# Reading a Binder Interface on a Type III Restriction Enzyme

The target is a Type III restriction enzyme from Pseudomonadota, and the sequence shown may be one domain of it.

Target sequence: MVADTKKWEQSAAFLLDSHSGVKRWVKNDRLGFTIPYRQRGLLARYIPDFIVVTDRDENVIVEIKGQVTDDADAKAKAAERWVEAVNRLGGHGVWRYLLVEDPGRLGIQLNEFTCSKWDEGPFQLT

Starting binder: DEEEEEEALELLRRVKRAAEELADEDGEESSEFYHALLFAVIFRRFSSFFAFKPSGSDSSSSPSSFRSALKRFLRQYGRYDSEIFRVFSQ

A model of the two together, with the target as the first chain:
């Protein structure tokens, strides 16, 4: 119980380090990476949680869903548009977007983008 | 060299056009998308130099190591767009 405020971060970091389908990853903390979106006409900035490079050599922007917010749909749409634009530019890798329903689902949902699969062990943390 | 500089300038022009299309001609949103798209360009080039999987959020996989490499690369692109340099050097 003492580590409840850091539990999901530690669980995600442990899983990403353990997932055989993950080549590299970084937490998007003070990297300057934001994706613009509009909420009711106002320009806002979305800061995705993680960037993961898979064994398919694809780049996955990973967002771990917290509490549902009014702008969640706008953020997801902006992220998908950004992904499509980067992929259309070409030459900068294949980019994908993954919205993870909760921290316990990260491993199984990330398997959709990897050749090697994370198994169910950590999946049962919830 | 002059050929590398021309390639970099053409890349920046293509990124700028893509950002303008995403923003439907809104100047502020276009500038934000431009920086967001450039992140992918820079990340891909620097991520290819990582020799091993970073561990957690600690020192071996820390954003500070990635930030150092990223800042060095931004110096090259910052010569063509000071706004990019400002965003990535925070």
């Amino acid at each position: 119980m003492v580590a409840d405020t850091k539990k999901w971060e530690q669980s995600a970091a442990f899983l990403l380090d353990s997932h055989s389908g993950v080549k590299r990853w970084v937490k998007n903390d003070r990297l300057g990476f934001t994706i613009p979106y509009r909420q009711r006409g106002l320009l806002a900035r979305y800061i995705p949680d993680f960037i993961v490079v898979t064994d398919r050599d694809e780049n996955v922007i990973v967002e771990i869903k917290g509490q549902v917010t009014d702008d969640a749909d706008a953020k997801a749409k902006a992220a998908e548009r950004w992904v499509e634009a980067v992929n259309r530019l070409g030459g900068h890798g294949v980019w994908r977007y993954l919205l993870v329903e909760d921290p316990g689902r990260l491993g199984i949902q990330l398997n959709e983008f990897t050749c090697s699969k994370w198994d169910e062990g950590p999946f049962q943390l919830t | 060299d002059e050929e590398e500089e021309e390639e970099a300038l053409e890349l920046l022009r293509r990124v700028k056009r893509a950002a303008e299309e995403l923003a439907d001609e809104d100047g502020e949103e276009s500038s934000e998308f431009y920086h967001a798209l450039l992140f992918a360009v820079i990340f891909r080039r620097f991520s290819s130099f990582f020799a091993f999987k970073p561990s957690g959020s600690d020192s071996s996989s820390s954003p500070s190591s990635f930030r150092s490499a990223l800042k060095r690369f931004l110096r090259q692109y910052g010569r063509y767009d000071s706004e990019i340099f400002r965003v990535f050097s925070q």

Every statement about binding here comes from a computed score of the interface, and the structures are modelled too; nothing was measured.

## Helix 1 and the loop after helix 2

Trial 1 paired R14W with K53S. In the starting design, the side chain of R14, on helix 1 of the binder, hydrogen-bonded to the backbone of the target's L89. K53, in the long loop after helix 2, made several hydrogen bonds to target backbone between L16 and V22, and packed against D17 and V22. Together, R14W and K53S were predicted to be a large loss for binding, so the starting design remained the running best. W14 rested on L89 and H92, but S53 had no lasting contact with the target. A likely reason is that serine's short side chain could not replace lysine's long reach, though the trial did not separate the two edits.

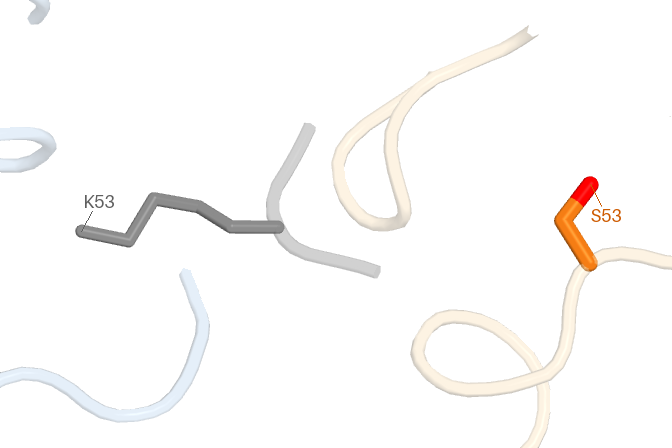
Close-up of K53S, with the old side chain in gray and the new one in orange; the target's residues would be blue, but none is close enough to be drawn. Throughout, dashed lines are the polar contacts of just the one model drawn; the text counts only contacts that most of the models share.

Trial 2 paired E21P with F39L. E21, on helix 1, had only a marginal contact with the target's R81. F39, on helix 2, packed its ring against L31, F33 and I51. Applied to this binder, the pair was predicted to be strongly detrimental to binding the target, and the running best stayed. The model gave no reliable placement for either new residue, so their contacts cannot be read. Proline is a poor fit inside a helix, which may have contributed, but F39L was never tested apart from it.

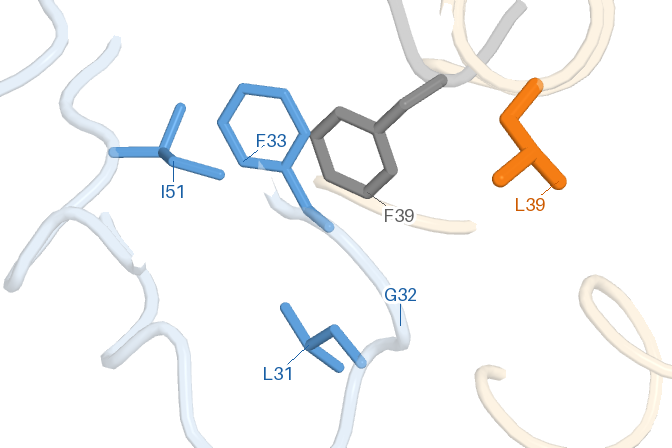
Close-up of F39L, with the target's L31, G32, F33 and I51.

## The aromatic face of helix 2

Trial 3 returned to position 39 with F39W and added R44N. F39 still packed on L31, F33 and I51. R44, near the end of helix 2, formed a salt bridge with the target's D57 and lay against H92 and G93. With both edits made, the binder was expected to bind the target better, and this design became the running best. W39 kept its packing on F33 and I51, and its side chain gained a hydrogen bond to the backbone of L31. N44 gave up the salt bridge but hydrogen-bonded to the backbone of G91 and G93 while still touching H92. Tryptophan can pack and hydrogen-bond at once, which phenylalanine's side chain cannot, and that may be part of the gain. The share due to each edit is unknown.

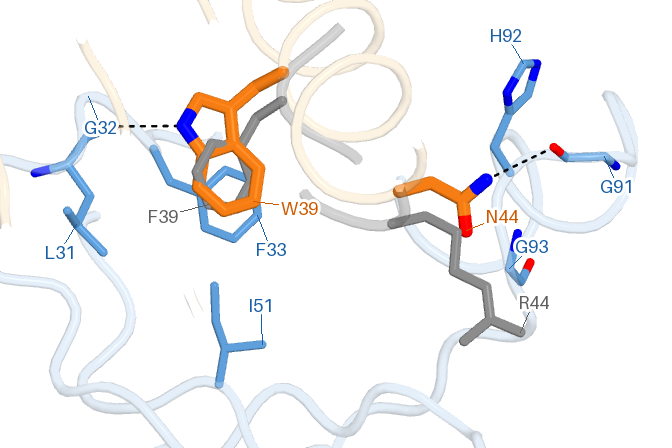
Close-up of F39W and R44N, with the target's L31, G32, F33, I51, G91, H92 and G93.

Trial 4 moved to the loop with F52Y and S55I. F52 packed on the target's V26, and S55 hydrogen-bonded to D17. When the two edits were introduced, the complex with the target was modelled as weaker, and the running best was kept. Neither Y52 nor I55 held a steady contact, and N44 lost its hydrogen bond to G91. Isoleucine's side chain cannot form the hydrogen bond that serine made, a plausible part of the cost.

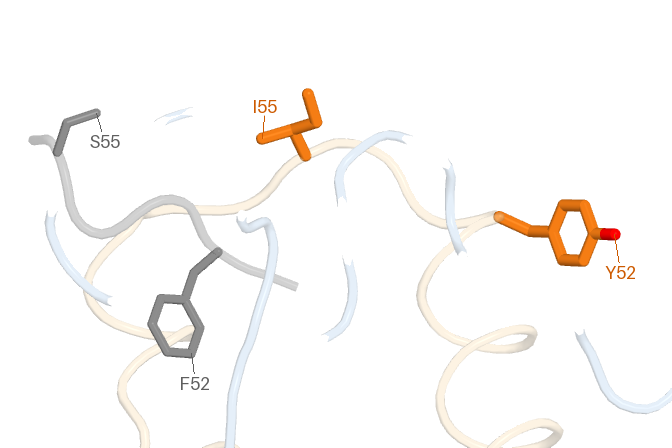
Close-up of F52Y and S55I, with no target residue close enough to be drawn.

Trial 5 tested W39Y with V41L. In the running best, W39 hydrogen-bonded to the backbone of L31 and packed on F33 and I51, while V41, also on helix 2, packed on H92. The pair was predicted to be a loss for binding, and W39 and V41 stayed. Y39 kept the hydrogen bond to L31 and packed on L31, G32 and F33, but no longer on I51. L41 still sat on H92. Elsewhere, the binder's H35 lost its hydrogen bond to G32. The contacts do not show which edit mattered more.

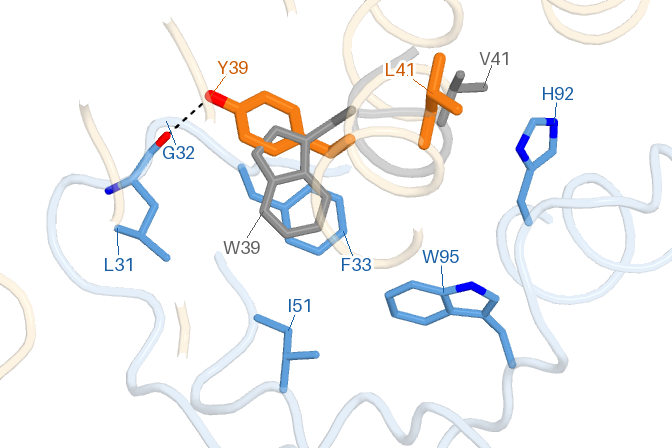
Close-up of W39Y and V41L, with the target's L31, G32, F33, I51, H92 and W95.

## The middle of helix 2

Trial 6 combined S31R with L37F. S31, at the start of helix 2, had no steady contact with the target, and L37 packed on W82 and V86. Applied to this binder, the pair was predicted to be detrimental to binding the target, so the running best was unchanged. R31 found no lasting contact either. F37 covered W82, A85 and V86, yet the whole pose shifted: A18 came away from L89, and the backbone of A36 lost its hydrogen bond to W82. The larger ring may have pushed its neighbors out of place, though S31R was changed at the same time.

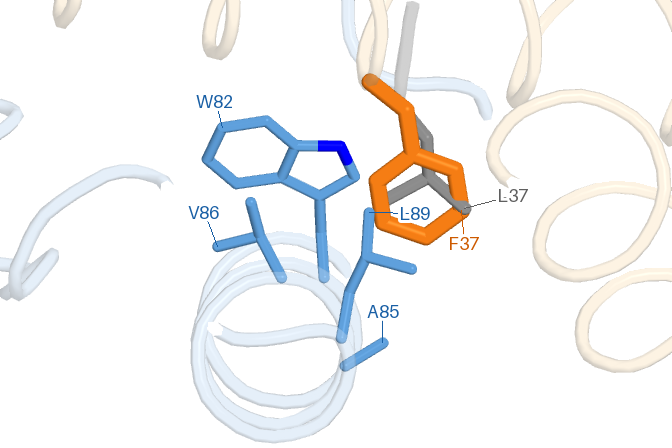
Close-up of L37F, with the target's W82, A85, V86 and L89.

Trial 7 made a single edit, F43W. F43, on helix 2, packed on the target's I51 and W95. If F43W was made, the binder was predicted to bind the target worse, and F43 stayed. On paper, W43 looked richer: it packed on V26, I51, V53 and W95 and hydrogen-bonded to N59. Meanwhile A40 lost its packing on V86, and N44 its hydrogen bond to G91. The new contacts do not explain the loss; one possibility is that the bulkier side chain strained the fit around it.

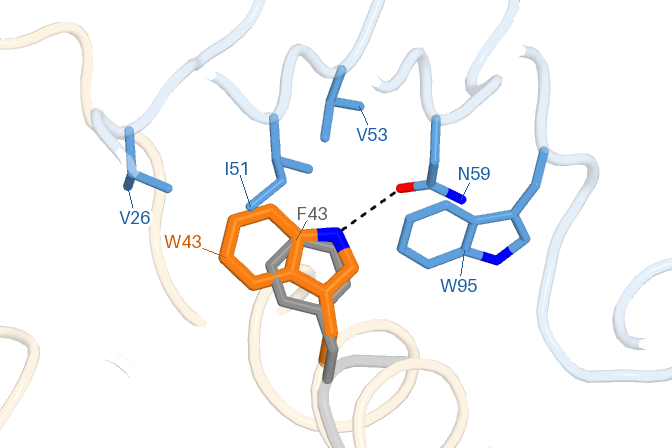
Close-up of F43W, with the target's V26, I51, V53, N59 and W95.

Trial 8 tried W39Y again, this time with D26Q. D26, at the end of helix 1, formed a salt bridge with the target's R38, and W39 had the contacts already described. When the edits were introduced, the modelled complex with the target was no different in strength, so the running best was kept. Q26 hydrogen-bonded to R81 and packed on it. Y39 hydrogen-bonded to the backbone of L31 and G32, and again lost I51. The binder's E28 took up a salt bridge with R38 as its neighbor E29 lost one. Glutamine is uncharged but still polar, which may be why position 26 stayed useful.

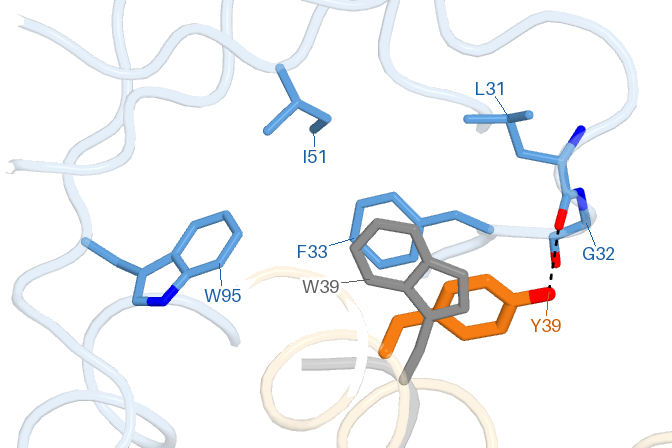
Close-up of W39Y, with the target's L31, G32, F33, I51 and W95.

Trial 9 changed one residue, H35N. The side chain of H35, on helix 2, hydrogen-bonded to the backbone of the target's G32. The edit was predicted to be a loss for binding, and H35 was kept. N35 made no steady contact, and N44 again lost its hydrogen bond to G91, while R67 gained one to the backbone of D29. Asparagine is polar but smaller than histidine, so it may simply have fallen short.

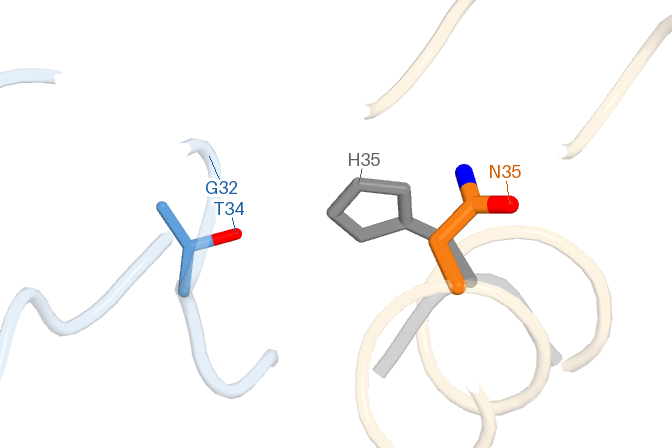
Close-up of H35N, with the target's G32 and T34.

Trial 10 paired R14K with A36F. R14 hydrogen-bonded to the backbone of L89 and packed on that residue, while A36, facing the target from helix 2, used its own backbone to hydrogen-bond to W82. Applied to this binder, the two edits were predicted to be severely detrimental to binding the target, and the running best stood. The model did not settle on a trustworthy placement for either residue. Phenylalanine is far larger than alanine and may not have fitted, but R14K could also have contributed.

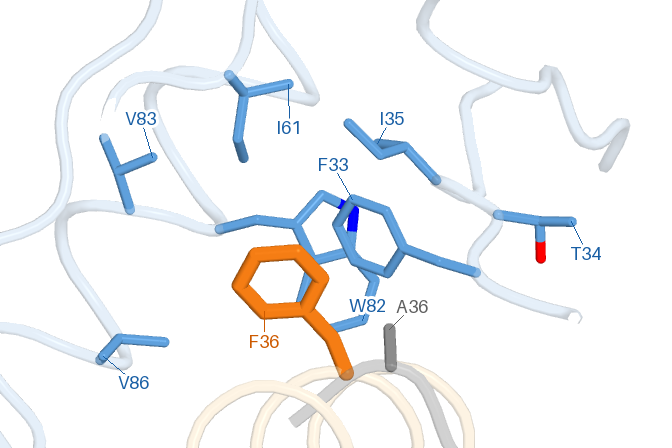
Close-up of A36F, with the target's F33, T34, I35, I61, W82, V83 and V86.

## The turn between helices 1 and 2

Trial 11 was the single edit E28L. E28 sat in the short loop joining the first two helices, where it packed on the target's L43. With E28L made, the binder was predicted to bind the target better, and L28 was carried forward in a new running best. It packed on P36, Y37, R38 and L43. Nearby, E25 gained a salt bridge with R81, while D26 and E29 gave up theirs with R38. Leucine's greasy side chain suits a patch containing proline, tyrosine and leucine better than a charged one does, which probably helped.

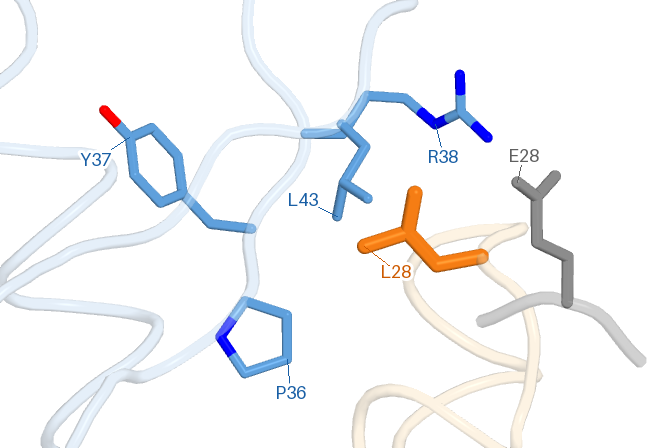
Close-up of E28L, with the target's P36, Y37, R38 and L43.

## F43 and its neighbors

Trial 12 repeated F43W on the new running best, where F43 again packed on I51 and W95. When the edit was introduced, the complex with the target was modelled as much weaker, so F43 remained. W43 made the same broad set of contacts as before, including the hydrogen bond to N59. This time W39 lost its packing on G32 and W95, and F50 came off L31. Crowding by the larger side chain would fit both results, but that remains an inference.

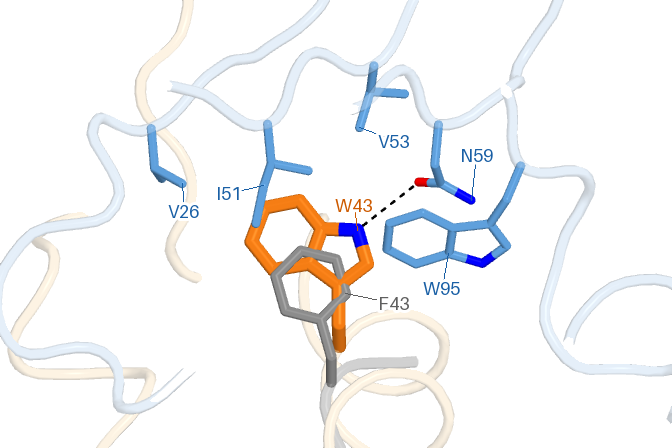
Close-up of F43W on the newer design, with the target's V26, I51, V53, N59 and W95.

Trial 13 joined F43W to A36S. A36 still made its backbone hydrogen bond to W82, and F43 its packing on I51 and W95. The pair was predicted to be a large loss for binding, and neither edit was kept. S36 hydrogen-bonded to W82 and, through its side chain, to the backbone of T34, while W43 behaved as before. E25 lost its salt bridge with R81. Since F43W alone had already scored far worse, this trial says little about serine at position 36.

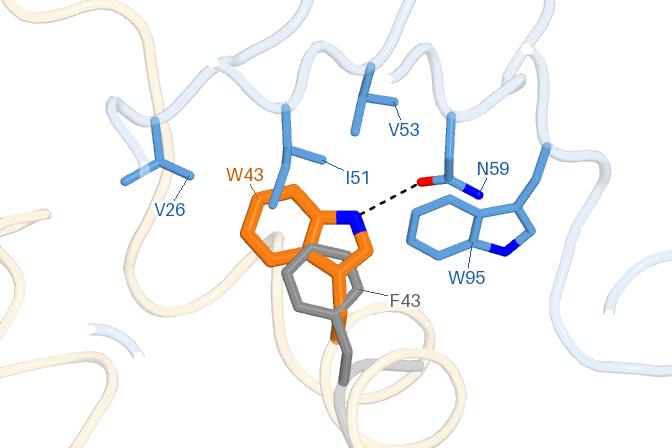
Close-up of F43W, made alongside A36S, with the target's V26, I51, V53, N59 and W95.

## The outer loops

Trial 14 made S48P. S48, in the loop after helix 2, had no steady contact with the target. Applied to this binder, S48P was predicted to be strongly detrimental to binding the target, so S48 stayed. P48 did touch R24, but across the interface A18 lost L89, and the backbone of L22 lost its hydrogen bond to R81. Proline restricts the backbone, so the loop may have settled into a less favorable shape.

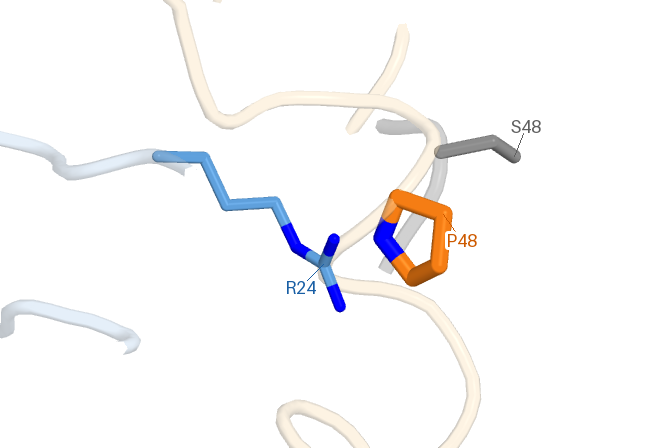
Close-up of S48P, with the target's R24.

Trial 15 made P63R. P63, in the loop before helix 3, also lacked a steady contact. If P63R was made, the binder was predicted to bind the target worse, and P63 was retained. R63 formed a salt bridge with the target's D29, hydrogen-bonded to that residue's backbone, and packed on R30 and L31. It also brought a positive charge close to R30, and that repulsion may have offset the attraction to D29. Elsewhere, W39 lost W95 and F50 lost L31.

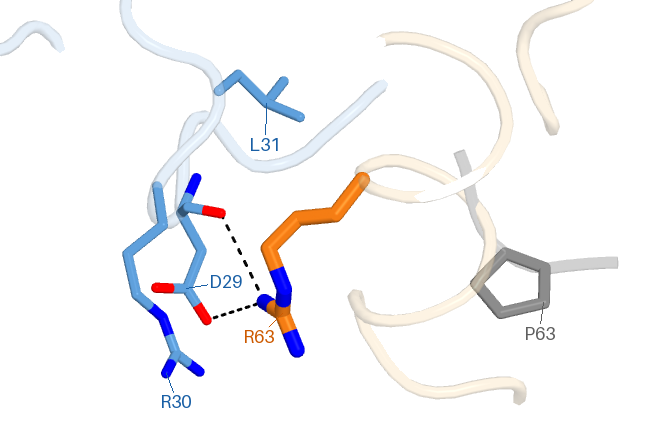
Close-up of P63R, with the target's D29, R30 and L31.

## Helix 1 against R81 and R38

Trial 16 set E25D beside L28E. E25, near the end of helix 1, packed on R81 and formed a salt bridge with it, and L28 covered P36, Y37, R38 and L43. When the edits were introduced, the complex with the target was modelled as weaker, and the running best kept E25 and L28. D25 had no steady contact, and E28 touched only L43. Aspartate is shorter than glutamate, and glutamate lacks leucine's greasy surface; either change could have cost something.

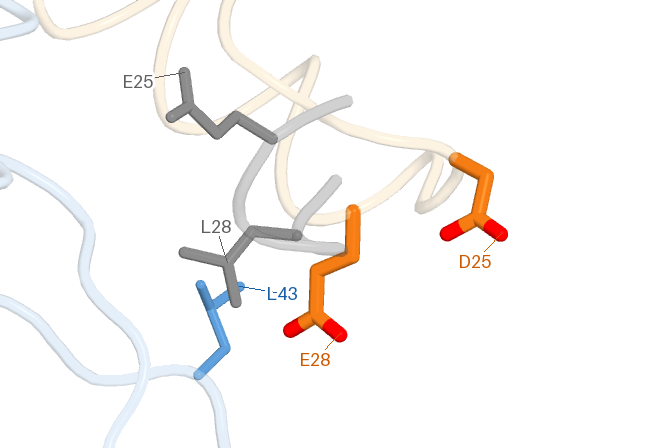
Close-up of L28E and E25D, with the target's L43.

Trial 17 made L22V. On helix 1, L22 hydrogen-bonded to R81 through its backbone, and packed on R81 and A85. The edit was predicted to be a large loss for binding, and L22 stayed. V22 still packed on R81, but lost A85 and the backbone hydrogen bond, while the pose shifted and A18 left L89. Valine is smaller than leucine and probably filled the space less well.

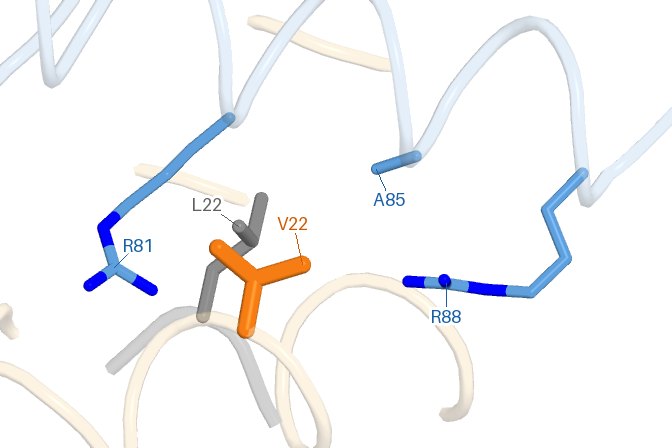
Close-up of L22V, with the target's R81, A85 and R88.

Trial 18 made D26I. In the running best, D26 formed a salt bridge with R81, and its backbone hydrogen-bonded to R38. Applied to this binder, D26I was predicted to be highly detrimental to binding the target, and D26 was kept. I26 packed on R81, but the salt bridge was gone, the pose shifted, and L22 lost its contacts with R81. Isoleucine has no charge to offer an arginine, the likeliest reason.

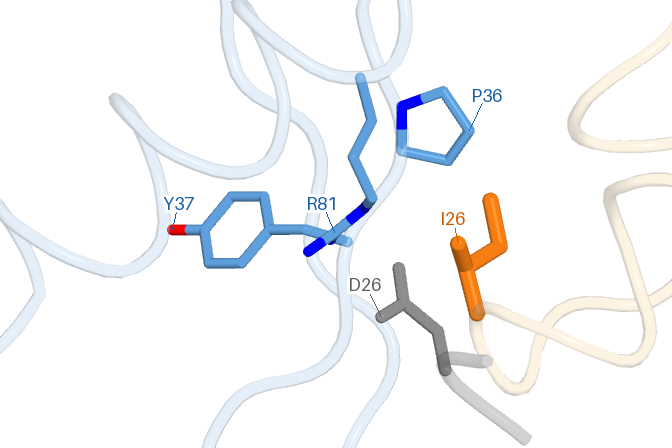
Close-up of D26I, with the target's P36, Y37 and R81.

Trial 19 paired D26S with L37F. D26 had the contacts just described, and L37 now made only marginal contact with W82, A85 and V86. With both edits made, the binder was predicted to bind the target worse, and the running best did not change. S26 stayed only loosely near R38 and R81. F37 packed on W82, A85 and V86, but the backbones of L22 and A36 lost their hydrogen bonds to R81 and W82. Serine's lack of charge may explain part of this; L37F was not tested alone.

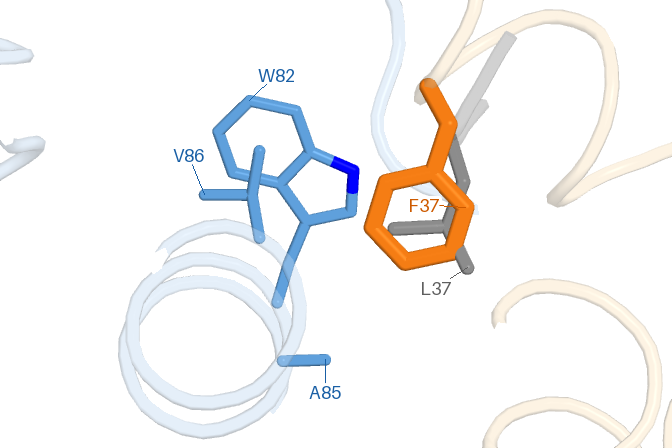
Close-up of L37F, with the target's W82, A85 and V86.

## The whole interface

The overall best was the design from trial 11, which carried F39W, R44N and E28L. It was predicted to bind far better than the starting design.

Final binder: DEEEEEEALELLRRVKRAAEELADEDGLESSEFYHALLWAVIFNRFSSFFAFKPSGSDSSSSPSSFRSALKRFLRQYGRYDSEIFRVFSQ

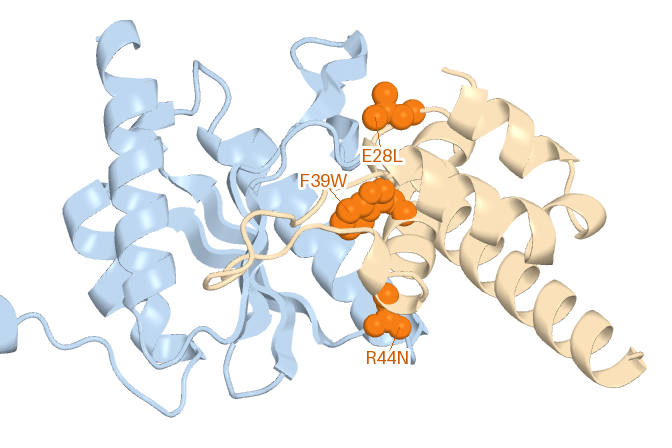
The whole final complex, with the target in pale blue, the binder in pale orange, and the side chains that differ from the start as orange spheres.

## What this target wants from a binder

The clearest lesson is at position 28. Facing P36, Y37 and L43, the predictions favored a greasy leucine over glutamate. The reverse edit also scored worse, though E25D came with it.

Around the target's arginines, they favored acidic side chains. D26 faced R81 and R38, and isoleucine there was costly. Glutamine was tolerated alongside W39Y, and serine appeared only in a losing pair. E25 also bridged R81, and E32 bridged R45, though E32 was never varied.

On helix 2, position 39 wants an aromatic residue that can also hydrogen-bond near L31. Tryptophan was adopted together with R44N, and tyrosine gave one neutral and one worse result, each time in a pair. N44 suited the glycines beside H92, with the same shared credit. Position 43 favored phenylalanine: tryptophan lost each time, despite its extra contacts. H35 was better kept than swapped for asparagine.

Where helix 1 meets R81 and A85, leucine at position 22 was preferred to valine. R14, A36 and L37 are also best left alone for now, but their replacements were tested only in pairs, so that advice is weaker.

The things to avoid are proline at position 48, another positive charge beside R30, and trust in contact lists alone. Several edits added contacts and still scored worse, so a new contact is best weighed against what the rest of the interface gives up.